# Side-chain edits in a minibinder against bacterial phosphoheptose isomerase

Target, phosphoheptose isomerase: MQNKVIAFDLDDVLCYRTSNEGDIEKYKSCKPIKSMINILNKCKSKGYKIIIYTSRGMTVFKGNRDLIYDNLFDITTRQLREWGVNYDQLIMGKVHYDLLIDDKALNNLQIKSLSDVDIFLNDIKAQ

Starting binder: MRLLDQARQGLAEARSAGGLYSDDDLDFLRDVVAQVAIANDDRDEDAQILVRHLNRRMERVAQ

Structure prediction before any mutation:
């Protein structure tokens, strides 16, 4: 279990926006989703490596990852710290998509507890 | 380890700079060091970006 890696999306998974105004300022309006943060922290405590993988800034900075980190890394890491998210890495530069079809994906609305994560991870190994 | 040495050196310099760096600046530098340490690979693209960002931040503060 120690060498397994879980990537969590940020917006609409660990937090939600209360305003859409401003290309960068909208992220300052975010409030935490405590139930999902608790599940993430349990995953971390179990020994999983936790990556936060976000598309923040991909539209306004047109995919320029240097500009994304320069403008959004501080705000994002401050929020994760304030919300008590125990992650290992923040990776910025996730592409935008409307739908992800993948063999290693679980919709956050299907996750009620740590056991849902564990069951999924066991199922992908069986395939 | 060269990216990690650069990041650690930057944090050490910022800590010794007599209040020139804000608490937010120091938090940022610590976050960079932590992520570069976990990557532990000078070829890691995110680590390279973070160290460039660290260097630019320190140049802006020092001028």

Nothing was tested at the bench; all structures and effects on binding are computed predictions.

## Asn24 and Lys60

Asparagine in place of the binder's Asp24 and lysine in place of Arg60 scored level with the starting design, which remained the parent. Position 24 lost its salt bridge to target Arg78, suggesting that this pairing was dispensable. Position 60 made no lasting contact in either form.

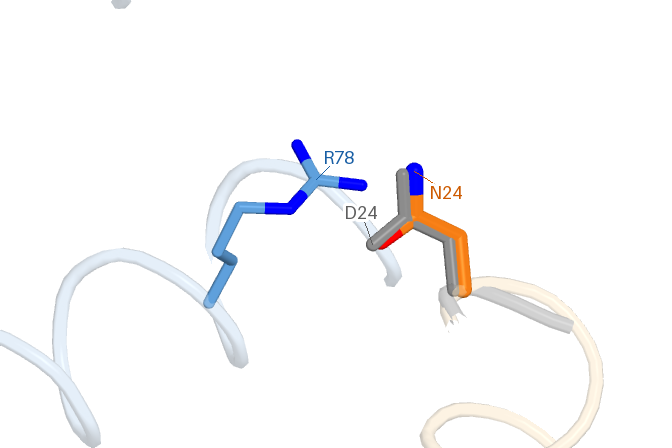
Asparagine (orange) in place of Asp24 (gray), beside target Arg78 (blue). Each close-up shows one of several predicted models, with close polar atoms joined by dashes; the discussion ignores those that don't recur across predictions.

## Lys28 and Val46

Lysine in place of Phe28 and valine in place of Asp46 scored far below the parent, with no reliable binding mode. Phe28 had rested against target Phe73 and Asp74, while Asp46 had paired with target Arg65 and hydrogen-bonded to target Tyr69. Either loss could have been responsible.

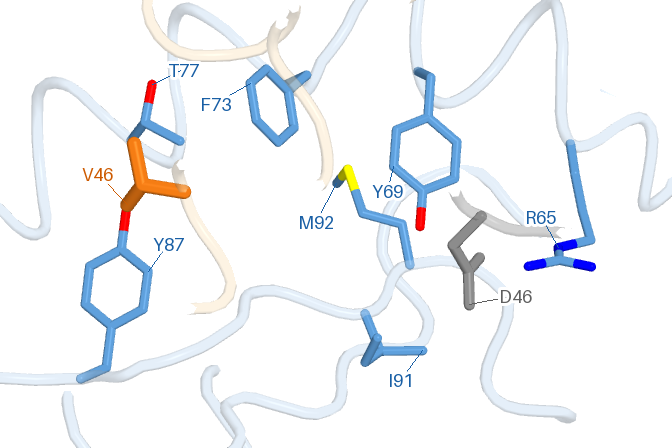
Valine in place of Asp46, overlaid on the parent's pose near target Arg65, Tyr69 and Ile91.

## Ala38 and Met55

Alanine in place of Ile38 and methionine in place of Asn55 were predicted to strengthen binding, and both were carried forward. Ala38 still lay against target Asp88 and Gln89, and its backbone gained a hydrogen bond to target Lys49. Position 55 had no stable contact before or after, but binder His53 shifted a hydrogen bond from target Asp70 to the backbone of target Asp66. Neither edit could be credited alone.

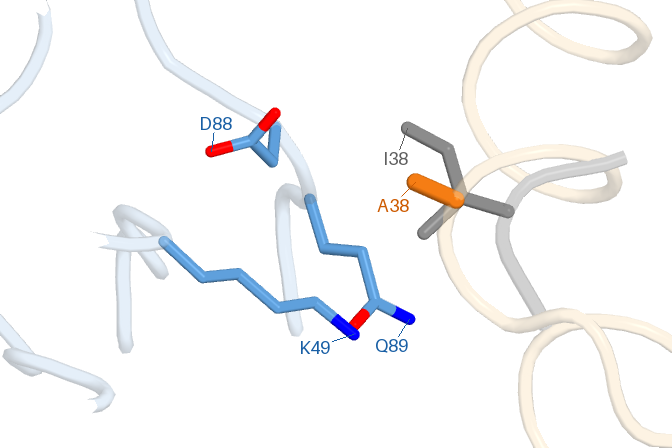
Alanine in place of Ile38, with target Lys49, Asp88 and Gln89.

## Ile50 and Lys52

Isoleucine in place of Leu50 and lysine in place of Arg52 left predicted binding about the same and were not kept. Both preserved the local chemistry: Ile50 still met the rings of target Tyr69 and Phe73, and Lys52 maintained the salt bridge to target Asp66.

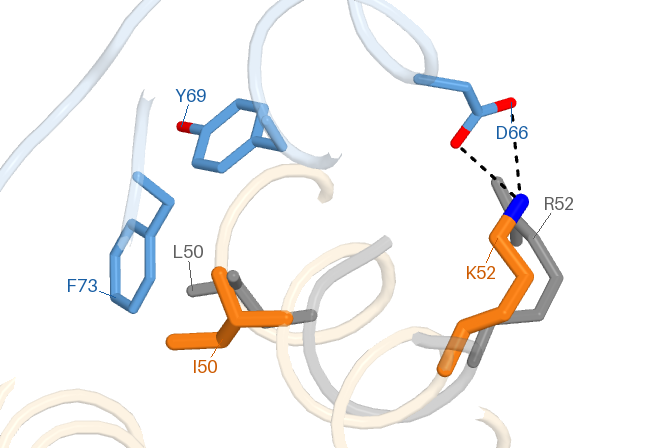
Isoleucine in place of Leu50 and lysine in place of Arg52, with target Asp66, Tyr69 and Phe73.

## Leu49 and Tyr52

With leucine in place of Ile49 and tyrosine in place of Arg52, the variant badly underperformed in silico and could not be placed reliably. Ile49 had contacted target Asp66 and Tyr69, and leucine's different branching may have fitted less well. Tyrosine, being neutral, could not reproduce Arg52's salt bridge.

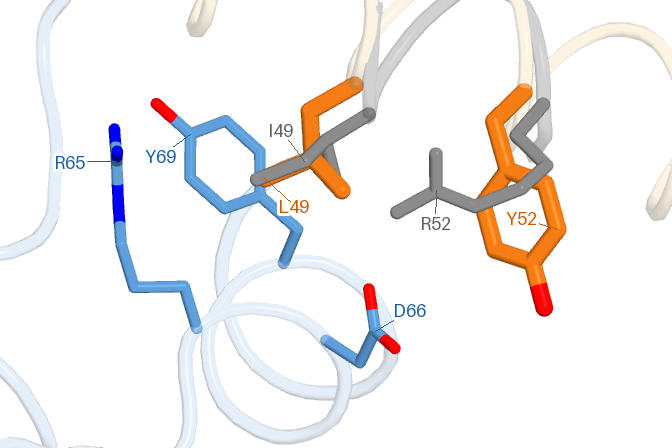
Leucine in place of Ile49 and tyrosine in place of Arg52, with target Arg65, Asp66 and Tyr69.

## Glu31 and Trp50

Glutamate in place of Asp31 and tryptophan in place of Leu50 were predicted to weaken binding greatly, leaving the pose uncertain. Asp31 had touched target Phe73, hydrogen-bonded to target Thr77 and paired with target Arg81. A longer acid may have overshot these partners, or tryptophan may have crowded the aromatic patch that Leu50 covered.

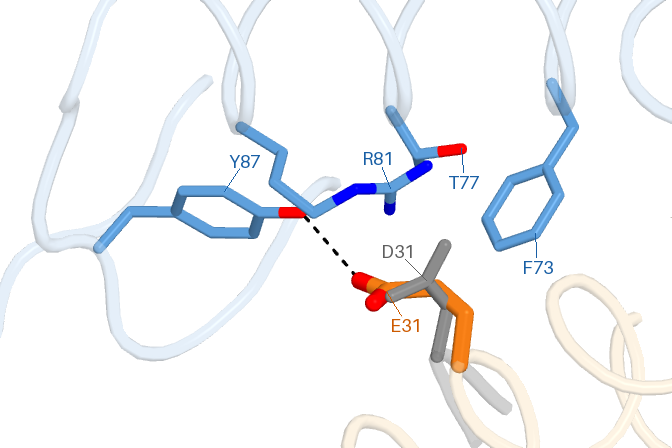
Glutamate in place of Asp31, with target Phe73, Thr77 and Arg81.

## Ile39 and Tyr56

Isoleucine in place of Ala39 and tyrosine in place of Arg56 scored below the parent. Their own contacts did not explain this: position 39 still only grazed target Gln89, and position 56 still had no regular partner. The cost may have been indirect, as Ala38 lost its hold on target Lys49 and Gln89, and Asp46 on target Ile91.

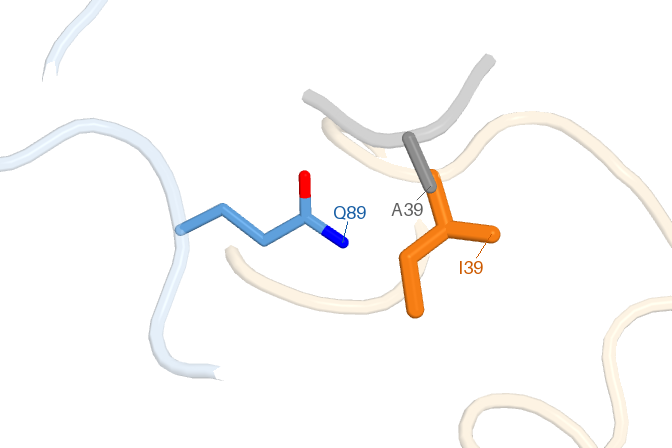
Isoleucine in place of Ala39, beside target Gln89.

## Asn45 and Val49

Asparagine in place of Glu45 and valine in place of Ile49 underperformed in silico, without a dependable pose. The first edit removed a charge that had paired with target Arg65, and the second shortened a side chain lying against target Asp66 and Tyr69. Their effects could not be separated.

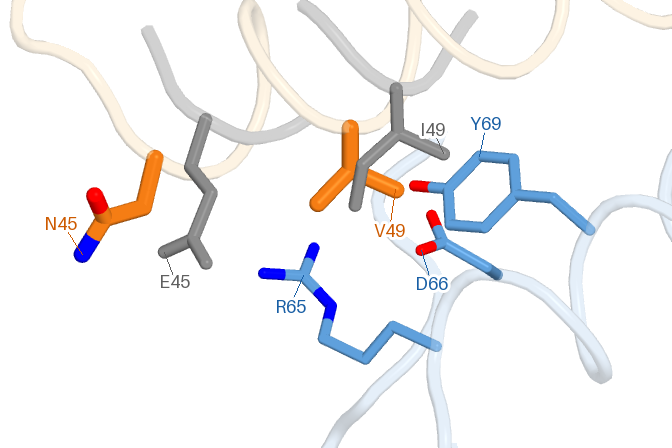
Valine in place of Ile49 and asparagine in place of Glu45, with target Arg65, Asp66 and Tyr69.

## Met52 and Leu56

The variant with methionine in place of Arg52 and leucine in place of Arg56 scored far below the parent, and its placement was unresolved. Only Arg52 had held a steady salt bridge, to target Asp66, but removing both positive charges probably suited this acidic region poorly.

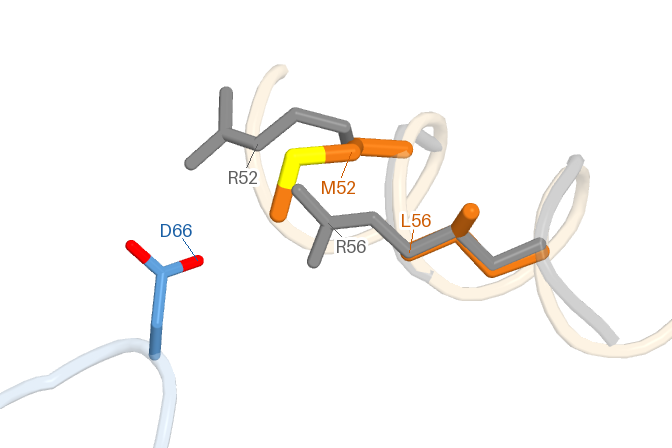
Methionine in place of Arg52 and leucine in place of Arg56, overlaid on the parent's pose near target Asp66.

## Tyr28 and Asp49

Tyrosine in place of Phe28 and aspartate in place of Ile49 were predicted to weaken binding sharply. No trustworthy complex emerged. Aspartate may have been repelled by target Asp66, where isoleucine had packed, and tyrosine's hydroxyl may have been hard to accommodate beside target Phe73 and Asp74.

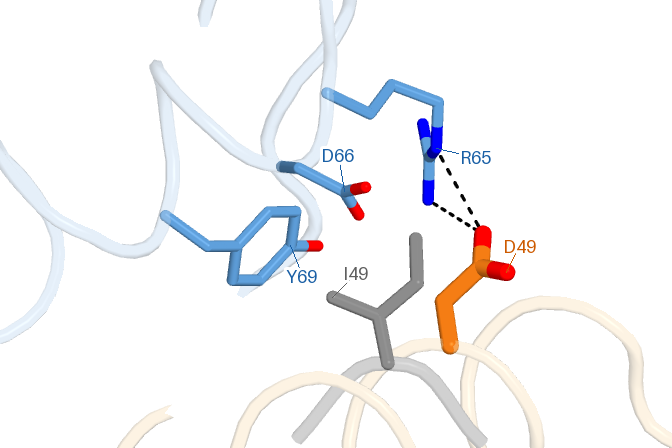
Aspartate in place of Ile49, with target Arg65, Asp66 and Tyr69.

## Ser53

Serine in place of His53 scored far above the parent and was carried forward. Histidine had leaned on target Asp70 and bonded to the backbone of target Asp66. Serine hydrogen-bonded to target Asp70, and binder Arg56 gained salt bridges to both aspartates. The smaller residue plausibly gave the arginine room to reach them. The gain came despite Ala38 losing its contacts with target Lys49 and Gln89.

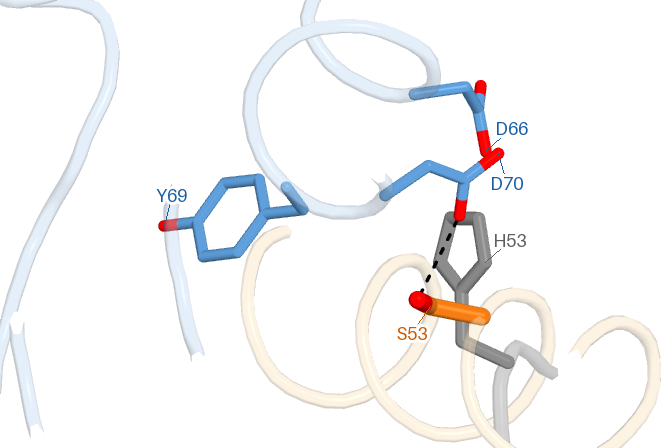
Serine in place of His53, with target Asp66, Tyr69 and Asp70.

## Leu28 and Ile45

Leucine in place of Phe28 and isoleucine in place of Glu45 heavily underperformed the new parent in silico. Leucine still reached target Phe73 and Asp74, though without an aromatic ring, while Ile45 only brushed target Arg65. Loss of the ring, the salt bridge or both may have accounted for the drop.

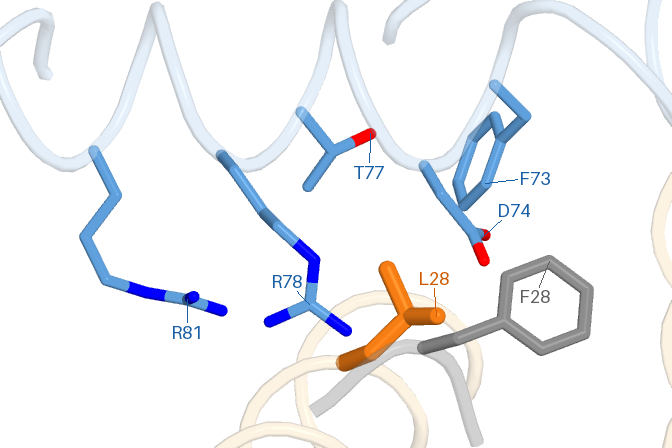
Leucine in place of Phe28, near target Phe73 and Asp74.

## Arg24 and Tyr57

Arginine in place of Asp24 and tyrosine in place of Arg57 scored far below the parent. Arg24 made packing and a backbone hydrogen bond with target Arg78, but turned a salt bridge into a meeting of like charges. Tyr57 lost the bridge to target Asp74, which now lay close to binder Asp31. These mismatches apparently outweighed a new bridge from binder Asp27 to target Arg78.

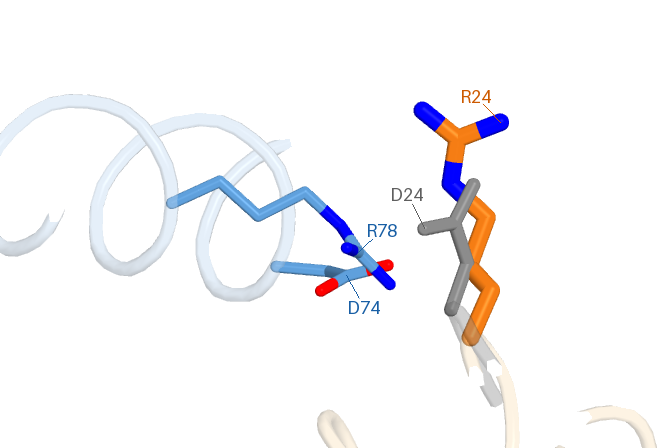
Arginine in place of Asp24, with target Asp74 and Arg78.

## Leu44 and Phe50

For leucine in place of Asp44 and phenylalanine in place of Leu50, the prediction was much weaker binding, with no settled pose. Asp44, in a loop, had scarcely reached target Gln89. Crowding at position 50 against target Tyr69 and Phe73 seemed the likelier cause, consistent with the tryptophan variant.

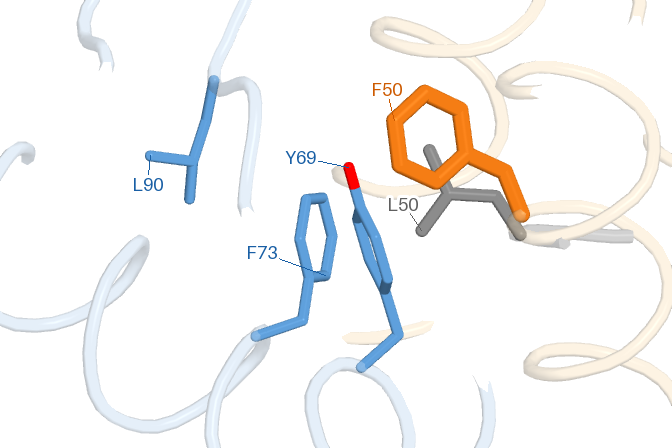
Phenylalanine in place of Leu50, overlaid on the parent's pose near target Tyr69, Phe73 and Leu90.

## Lys46 and Lys52

Lysine in place of both Asp46 and Arg52 underperformed severely in silico and gave no credible pose. Because Lys52 had been tolerated earlier, suspicion fell on Lys46, which put a positive charge where aspartate had paired with target Arg65.

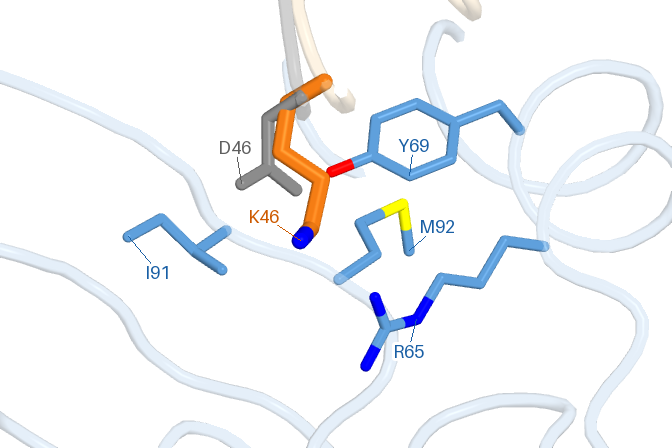
Lysine in place of Asp46, with target Arg65, Tyr69 and Ile91.

## Asp12 and Val38

Aspartate in place of Ala12 and valine in place of Ala38 outperformed the parent in silico, and both were kept. Valine settled against target Gln89, which alanine had by then only skimmed, while position 12 stayed out of steady contact. The added packing may have helped, although a contribution from Asp12 could not be excluded.

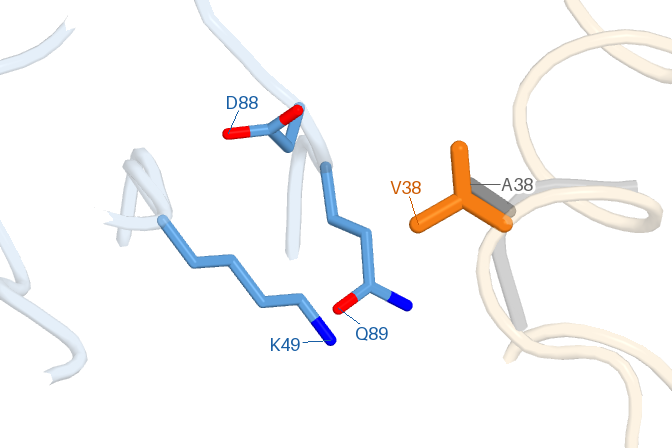
Valine in place of Ala38, with target Lys49, Asp88 and Gln89.

## Glu9 and Asn46

Glutamate in place of Gln9 and asparagine in place of Asp46 scored on a par with the parent, which was retained. Position 9 had no regular partner. Asn46 exchanged the salt bridge to target Arg65 for a hydrogen bond and lost target Tyr69, but stayed against target Ile91. A small polar residue thus appeared sufficient here.

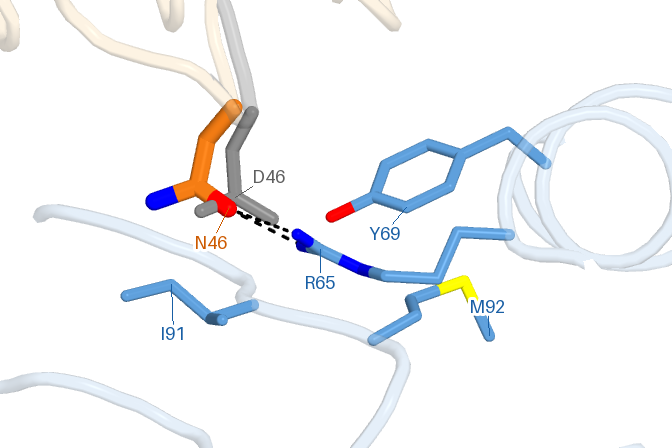
Asparagine in place of Asp46, with target Arg65, Tyr69 and Ile91.

## Asp12, Val38, Ser53 and Met55 together

The best design carried these four edits and scored far above the start, with a confidently predicted interface.

Its sequence: MRLLDQARQGLDEARSAGGLYSDDDLDFLRDVVAQVAVANDDRDEDAQILVRSLMRRMERVAQ

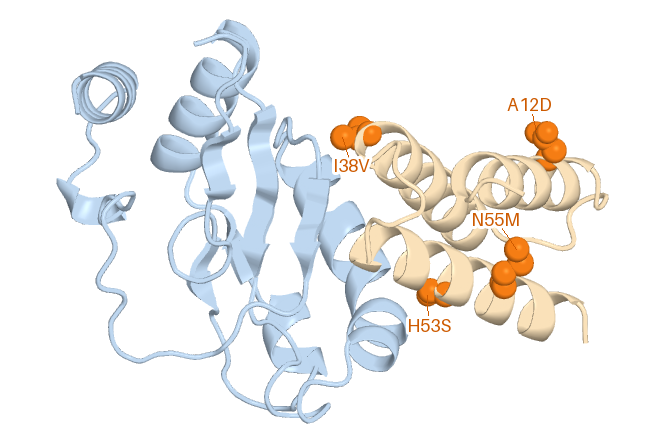
The final complex, with the target pale blue, the binder pale orange and the altered side chains as orange spheres.

The predictions favored a binder that covered target Tyr69 and Phe73 with closely fitted hydrophobic residues: phenylalanine at 28, isoleucine at 49, and leucine or isoleucine at 50. Beside these, binder Asp31 engaged target Thr77 and Arg81, Val38 met target Gln89, and Gln35, never edited, bonded to the backbone of target Leu90.

Around this core, they favored complementary polar groups. Target Arg65 was best met by an acid at 45 and aspartate or asparagine at 46, and target Asp66, Asp70 and Asp74 by positive residues at 52, 56 and 57. Serine at 53, small and able to hydrogen-bond, was the only edit shown to help on its own.

They disfavored aromatic bulk at 50, replacement of Phe28 or Ile49, hydrophobic residues in place of the salt-bridging ones, and positive charges at 24 or 46 facing the target's arginines. Each of these cautions rested on paired edits, so the share of any single position remained an inference.